How does a binder grip a surface made largely of oily side chains, with only scattered charges and backbone groups to guide it into place? That is the problem posed by this site on a transcription factor zinc-finger domain-containing protein from Actinomycetes.

The target sequence: MECPRCHQAALEKVQVTRFAIKIVKCPECDAIWPLDGVVGPLNFVQFQLFLDLLGESEMESPYEELGPL

The starting binder, a nanobody: EVQLQASGGGLVQPGGSLRLSCAASGITSSKYAISWYRQAPGKQREVVATIFSNGPIFYQDSVEGRFTISRDMAKNTVYLQMNSLKPEDTAVYFCNARIYDGGIYDYWGQGTQVTVSS

Predicted complex (target, then binder):
């Protein structure tokens, strides 16, 4: 599925290391969505904002890729 | 001023349910998130569930499928419905508002105790 925000990359599934949270992420613009949610151009969250909320912003590798959406 | 009032904690048996409420007032920005955190004795505070003002909802893996965060816009209240409670869910639960408009600002409510025990 193409990123609905930037149209520059295919979306991927990602697991955030802290709390094992699974999300949908664009590797180009860093927009994220809940794994089970609707993926649209206006209902995204910026990945860095999410990491800051979790307390992970100071970690080098806060997530791992799980494959294409 | 932003104020958060958390309530609804208590003592329940394993498998039971509780609903926590976070009454939020004073938020004037359209860019914010309301989160529930919890902290057990001797452990770091951890995020449980978050609802962003534009709709996205995220859960920590250990509570997904059992807990549901929701928002009543008319009452300015965010709820955490906790079902199938386990002893591991025992903690003080805190409500947080993070405003991300022109900067990042955090506001915390007082905690409410949840105890899951036989």
């Amino acid at each position: 599925m193409e990123c609905p925000r930037c149209h520059q990359a295919a979306l991927e599934k990602v697991q955030v290391t802290r709390f094992a949270i699974k999300i949908v992420k664009c590797p180009e613009c860093d927009a994220i969505w809940p794994l089970d949610g609707v993926v649209g151009p206006l209902n995204f969250v910026q990945f860095q904002l999410f990491l800051d909320l979790l307390g992970e912003s100071e970690m080098e590798s806060p997530y791992e890729e799980l494959g294409p959406l | 001023e932003v104020q958060l009032q958390a309530s609804g904690g208590g003592l329940v048996q394993p498998g039971g349910s509780l609903r926590l409420s976070c009454a939020a007032s004073g938020i004037t920005s359209s860019k914010y998130a309301i989160s529930w955190y919890r902290q057990a004795p001797g452990k770091q505070r951890e995020v449980v569930a978050t609802i962003f003002s534009n709709g996205p909802i995220f859960y920590q893996d250990s509570v997904e499928g059992r807990f549901t965060i929701s928002r009543d816009m008319a009452k300015n209240t965010v709820y955490l419905q906790m079902n199938s409670l386990k002893p591991e869910d025992t903690a003080v639960y805190f409500c947080n508002a993070r405003i991300y408009d022109g900067g990042i600002y955090d506001y915390w409510g007082q905690g409410t105790q949840v105890t899951v025990s036989s």

Residues are numbered sequentially along each chain, without an antibody numbering scheme. Every structure here is computed, and every effect on binding is judged from those models rather than measured.

The nanobody starts with its second binding loop, CDR2, against the target's hydrophobic residues, and with CDR3 beside a target helix. Each round alters the running best, initially this starting design.

Binder Phe58, in CDR2, rests against target Ile23, Ile32, Trp33, Pro34 and Phe50. What does Phe58Leu do?

Prediction: It underperforms badly in silico, and no reliable binding arrangement emerges. Leucine is also oily, but probably cannot cover this broad patch as a flat ring does.

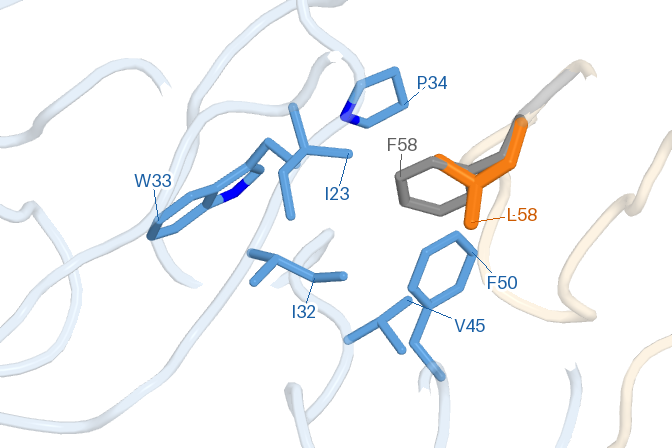
Phe58Leu overlaid on the earlier pose near target Ile23, Trp33 and Phe50, with the old side chain gray, the new one orange and target residues blue. Throughout, dashed lines are the polar contacts of just the one model drawn; the text follows the consensus of the predictions, so the two can differ.

What if the ring touching that same patch gains a hydroxyl, through Phe58Tyr?

Prediction: Predicted binding is sharply reduced, and the binder's placement becomes uncertain. A plausible cause is the cost of burying a hydroxyl without a hydrogen-bond partner.

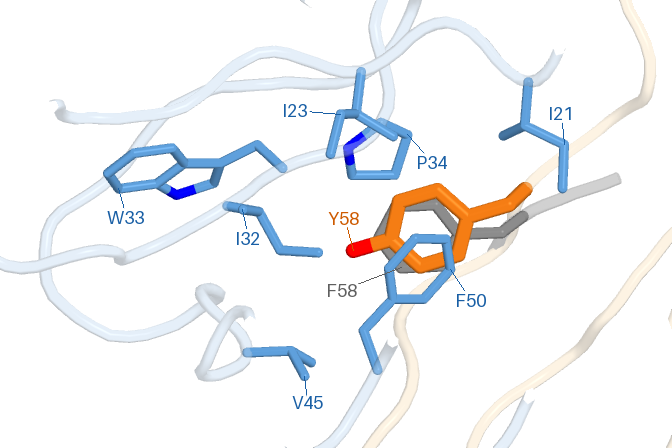
Phe58Tyr among target Ile21, Ile23, Trp33 and Phe50.

Nearby in CDR2, Pro56 touches target Pro34, Asn43 and Val45. How does Pro56Lys fare?

Prediction: The swap is expected to hurt greatly, leaving no convincing complex. A long, charged side chain may be ill suited to this partly nonpolar spot.

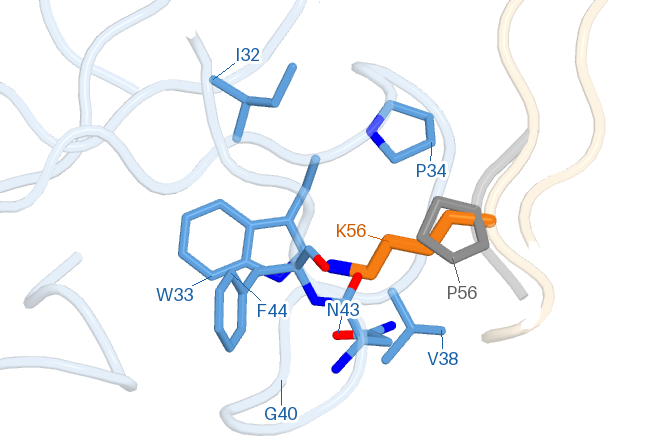
Pro56Lys overlaid on the earlier pose, near target Pro34, Asn43 and Phe44.

Take that proline again, along with CDR3's Gly103, which has no consistent target contact. What follows from Pro56Val with Gly103Arg?

Prediction: The pair outperforms the start in silico and becomes the running best. Val56 keeps proline's partners, while Arg103 finds no lasting one. Binder Ala33, Thr50 and Phe58 gain contacts with target Leu53, Leu54 and Ile21, respectively. In the binder's framework, Tyr37 loses its hydrogen bond to the target, and Glu46 and Val47 lose some packing. Valine may let CDR2 settle differently, but neither swap can be credited alone.

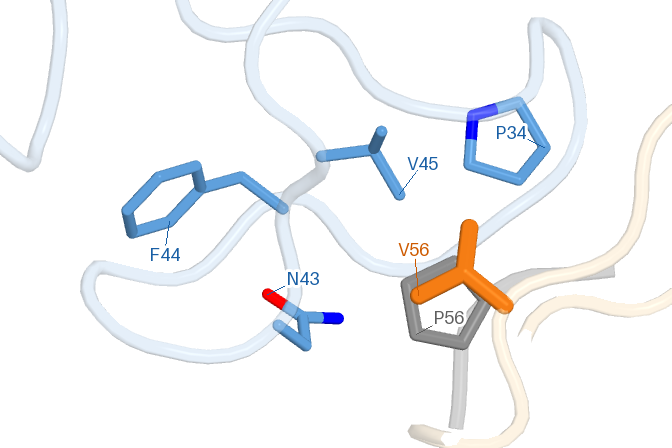
Pro56Val beside target Pro34, Asn43 and Val45.

Binder Phe58 now touches target Ile21 and Val45 as well as its original partners. What does Phe58Leu do in this setting?

Prediction: Predicted affinity is much lower, and the binder shifts. Leu58 meets target Phe19, Ile21, Phe50 and Leu54, while binder Asn54 moves its hydrogen bond from the backbone of target Phe44 to that of Ile32. The ring appears to hold the whole loop in register.

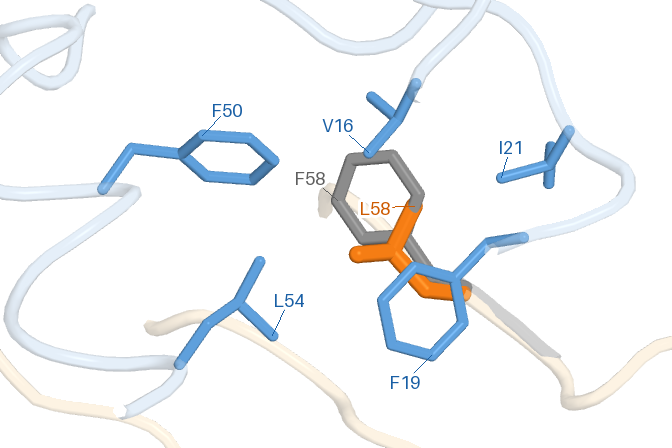
Phe58Leu near target Phe19, Ile21 and Phe50, with the old binder overlaid on the new pose.

How does a flexible side chain fare in Phe58's hydrophobic patch, with Phe58Met?

Prediction: It underperforms by a wide margin in silico, with no dependable pose. Methionine can bend to fit, but presumably lacks the broad, rigid face needed here.

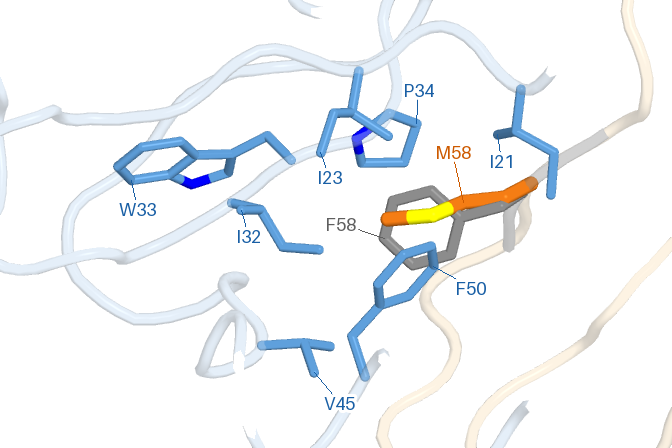
Phe58Met among target Ile23, Ile32, Trp33 and Phe50.

In CDR3, Arg98 lies against target Leu53, near the end of the helix. What comes of reversing its charge with Arg98Glu?

Prediction: Predicted binding is greatly reduced, and the model cannot place the binder with confidence. Target Asp52 and the carbonyls at the helix end may repel a carboxylate.

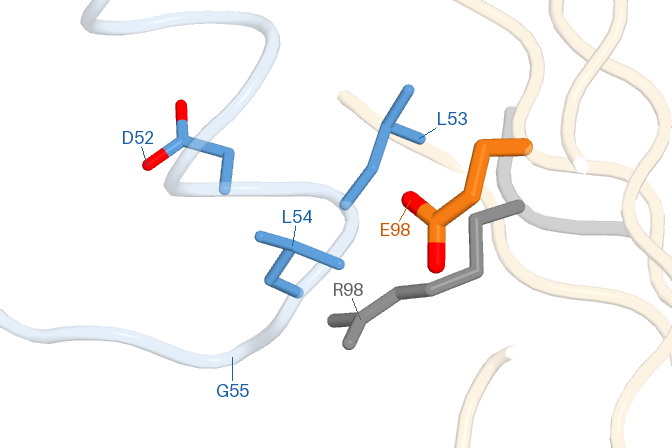
Arg98Glu beside target Asp52, Leu53 and Leu54.

Binder Phe52 contacts target Val45, Phe50 and Leu53, while its CDR2 neighbor Val56 contacts target Pro34, Asn43 and Val45. What about Phe52Ile with Val56Tyr?

Prediction: Together they are expected to hurt severely. Tyr56 adds hydrogen bonds to target Asn43, but Ile52 only grazes target Phe50 and Leu53. Binder Asn54 also loses its bond to target Phe44, and binder Phe58 its contact with target Trp33. These losses seem to outweigh the new bonds, though either swap could be responsible.

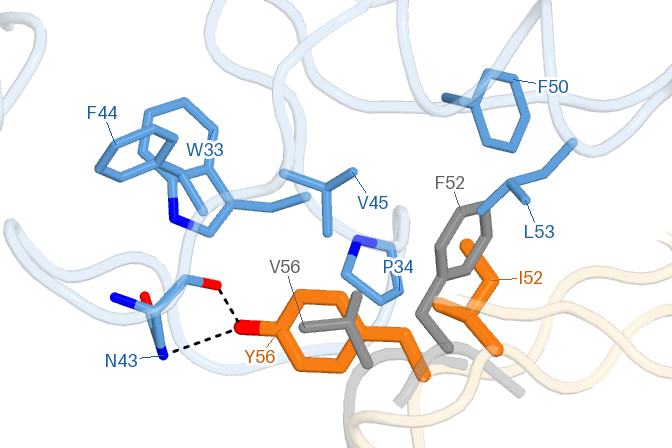
Phe52Ile and Val56Tyr with target Asn43, Val45, Phe50 and Leu53.

Binder Phe58 sits among the target's isoleucines, Trp33 and Phe50. What happens with a larger ring, Phe58Trp?

Prediction: Predicted affinity is far lower, and no trustworthy complex forms. The double ring is probably too bulky for a space that fits phenylalanine.

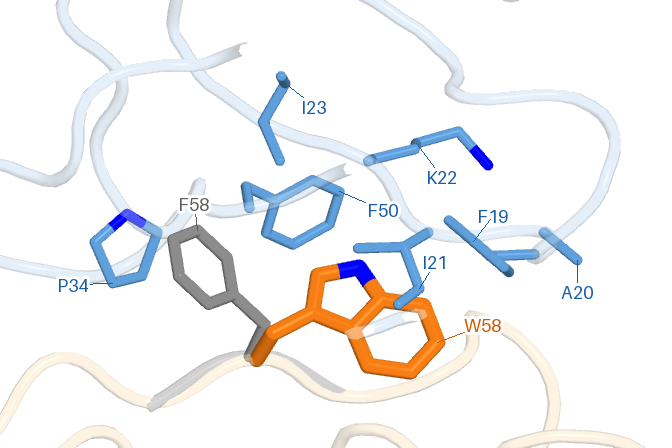
Phe58Trp overlaid on the earlier pose, near target Ile21, Ile23 and Phe50.

Over in CDR1, little Ala33 touches target Leu53. What is the effect of Ala33Leu?

Prediction: Predicted binding is reduced. Leu33 still touches target Leu53, and binder Ile104 now packs there too. Crowding is possible, but the contacts do not explain the decline.

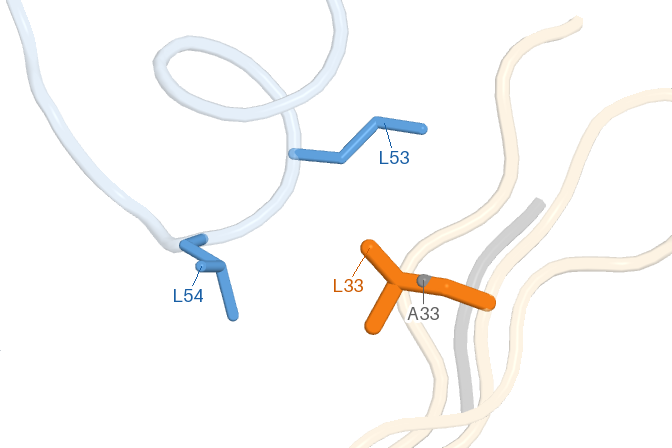
Ala33Leu beside target Leu53 and Leu54.

Binder Arg98 also leans on target Leu53. How does an aromatic replacement, Arg98Trp, perform?

Prediction: It underperforms heavily in silico, leaving the binding geometry unresolved. A rigid, neutral ring likely cannot reproduce arginine's reach and positive tip.

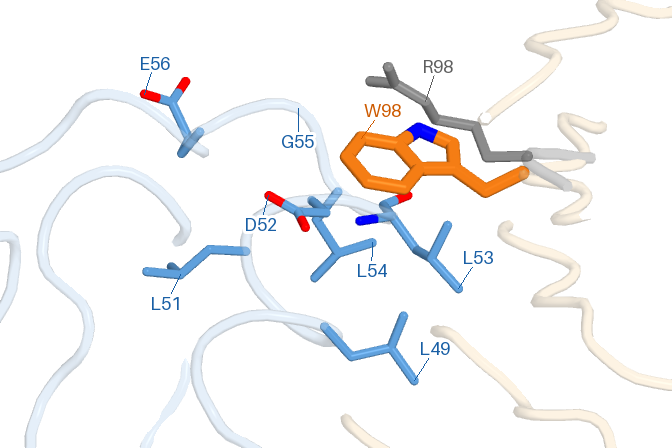
Arg98Trp overlaid on the earlier pose, near target Asp52, Leu53 and Gly55.

And if that contact with target Leu53 falls to a smaller, aliphatic side chain, through Arg98Leu?

Prediction: This too is expected to hurt greatly, and no reliable pose appears. With acidic, aromatic and aliphatic replacements all disfavored, arginine's charge and hydrogen-bond donors seem to matter beyond simple packing.

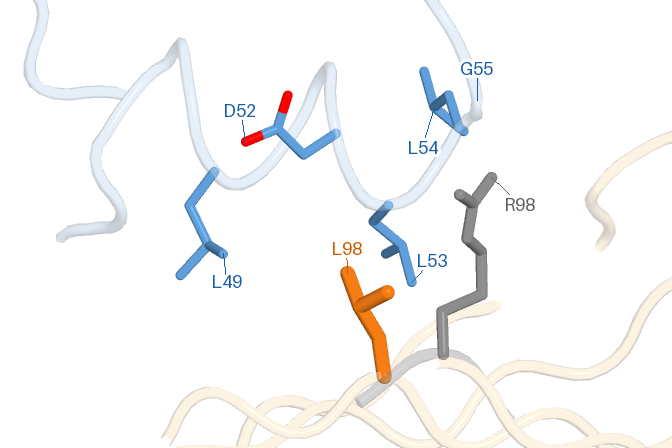
Arg98Leu near target Asp52, Leu53 and Leu54.

Binder Ala33 touches target Leu53, and CDR2's Asn54 hydrogen-bonds to the backbone of target Phe44. What do Ala33Val and Asn54Leu do together?

Prediction: Predicted binding is steeply reduced, with no clear placement of the binder. A leucine side chain cannot make that hydrogen bond, and valine adds bulk where leucine is already disfavored. Either change, or both, may be the cause.

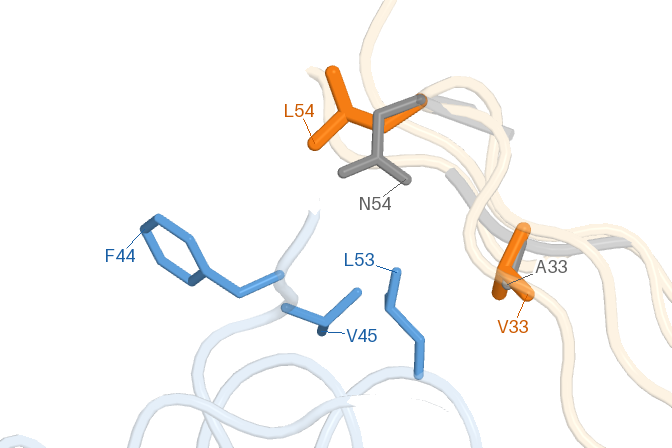
Ala33Val and Asn54Leu overlaid on the earlier pose, with target Phe44, Val45 and Leu53.

CDR3's Ile104 only brushes target Asp52 and Leu53. What does removing one carbon, with Ile104Val, do?

Prediction: Predicted affinity is higher, and the swap joins the running best. Val104 rests against target Leu53, perhaps because the shorter side chain fits more easily beside the helix.

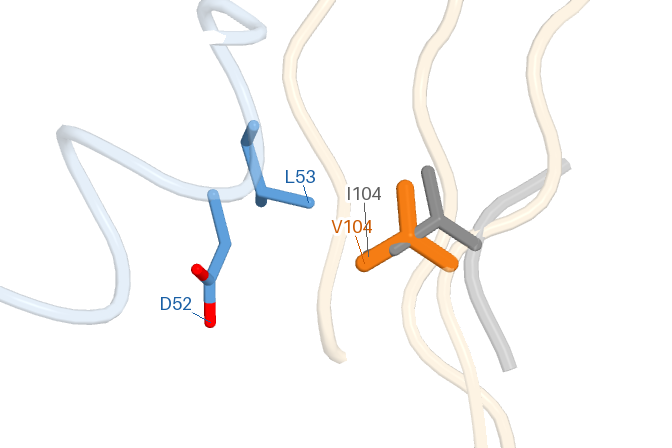
Ile104Val beside target Asp52 and Leu53.

Back in CDR2, Phe52 spans target Val45, Phe50 and Leu53. Where does Phe52Lys lead?

Prediction: It is expected to hurt badly, and the modelled complex loses definition. The likely penalty comes from trading a ring for a charge among nonpolar neighbors.

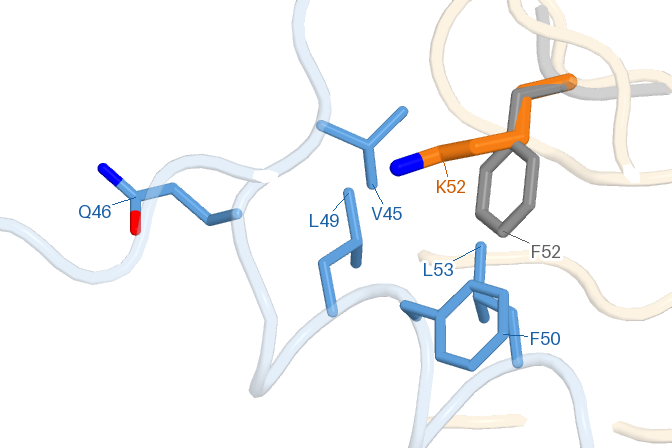
Phe52Lys overlaid on the earlier pose, near target Val45, Phe50 and Leu53.

Binder Asn54 still bonds to the backbone of target Phe44. How does another polar residue do, with Asn54Thr?

Prediction: It strongly underperforms in silico. Thr54 makes no persistent contact, and binder Arg98 loses a hydrogen bond to the backbone of target Leu54. Threonine's hydroxyl probably cannot reach as far as asparagine's amide.

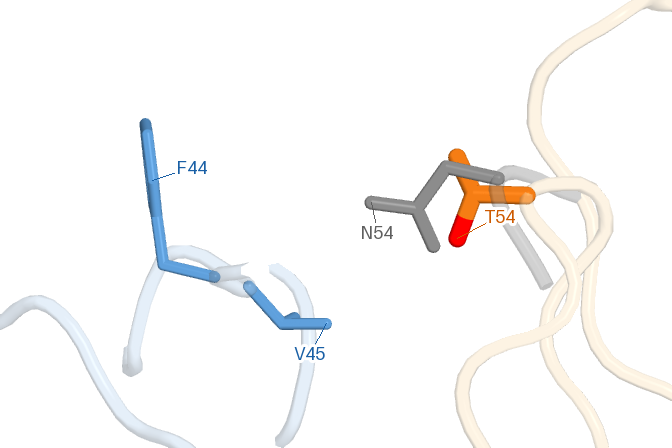
Asn54Thr near target Phe44 and Val45.

Binder Val56 meets target Pro34, Asn43 and Val45. Binder Arg98 now touches target Leu53 and Gly55 and bonds to the target's Leu54 backbone. What results from Val56Pro with Arg98Leu?

Prediction: Predicted affinity is much lower, with no credible pose. Arg98Leu alone is already very costly in an earlier round, so it may suffice to explain this, and the proline's share is unknown.

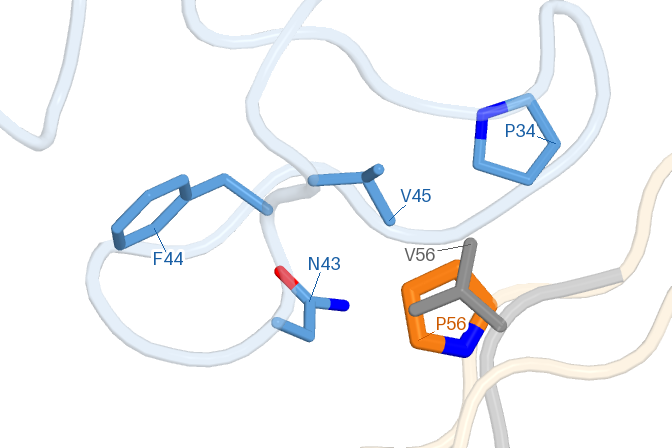
Val56Pro beside target Pro34, Asn43 and Val45.

CDR3's Tyr100 makes only glancing contact with target Leu49 and Leu53. What does Tyr100Lys do?

Prediction: Predicted binding is improved, making this the running best. Lys100 lies along target Leu49 and forms a salt bridge with target Asp52, while binder Val104 moves its contact from target Leu53 to Asp52. Lysine seems to suit both features, offering a hydrocarbon stem to the leucine and a positive tip to the acid.

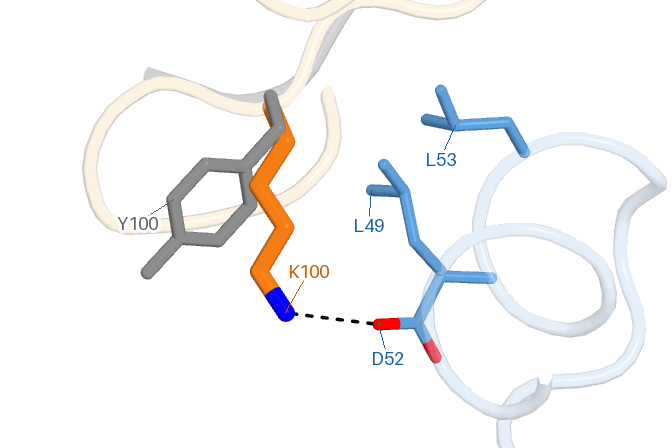
Tyr100Lys with target Leu49, Asp52 and Leu53.

The best design overall carries Pro56Val, Tyr100Lys, Gly103Arg and Ile104Val. It far outperforms the start in silico, and its interface is modelled with confidence.

Its sequence: EVQLQASGGGLVQPGGSLRLSCAASGITSSKYAISWYRQAPGKQREVVATIFSNGVIFYQDSVEGRFTISRDMAKNTVYLQMNSLKPEDTAVYFCNARIKDGRVYDYWGQGTQVTVSS

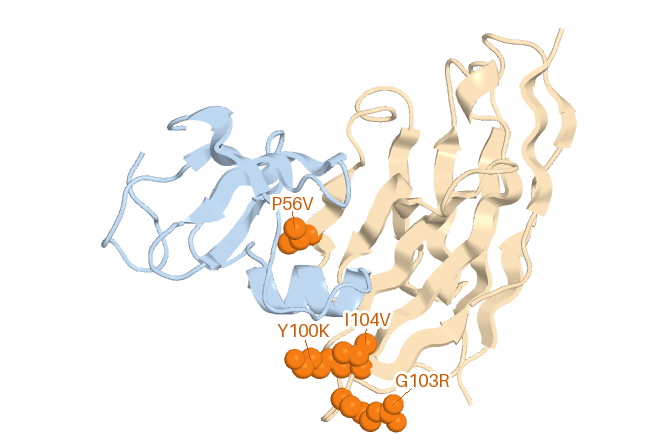
The whole final complex, with the target pale blue, the binder pale orange and side chains that differ from the start as orange spheres.

So what does this target want from a binder? The predictions favor a closely fitted hydrophobic center in CDR2: phenylalanine at 58 for the broad patch around target Ile23, Trp33 and Phe50, another at 52, and a compact nonpolar residue such as valine at 56. Beside them, asparagine at 54 reaches the target's backbone. Framework Asp61, never varied, adds a modelled salt bridge to target Lys22.

Along the target helix, they favor long, positive side chains, with arginine at 98 bonding to the backbone and lysine at 100 pairing with target Asp52. Small residues do well alongside, namely alanine at 33 and valine at 104. The value of arginine at 103 remains unresolved.

The predictions argue against resizing or hydroxylating the ring at 58, putting lysine at 52 or 56, enlarging 33, or giving up Asn54 or Arg98. Added charge is expected to pay where a partner awaits it, and added bulk is no substitute for fit.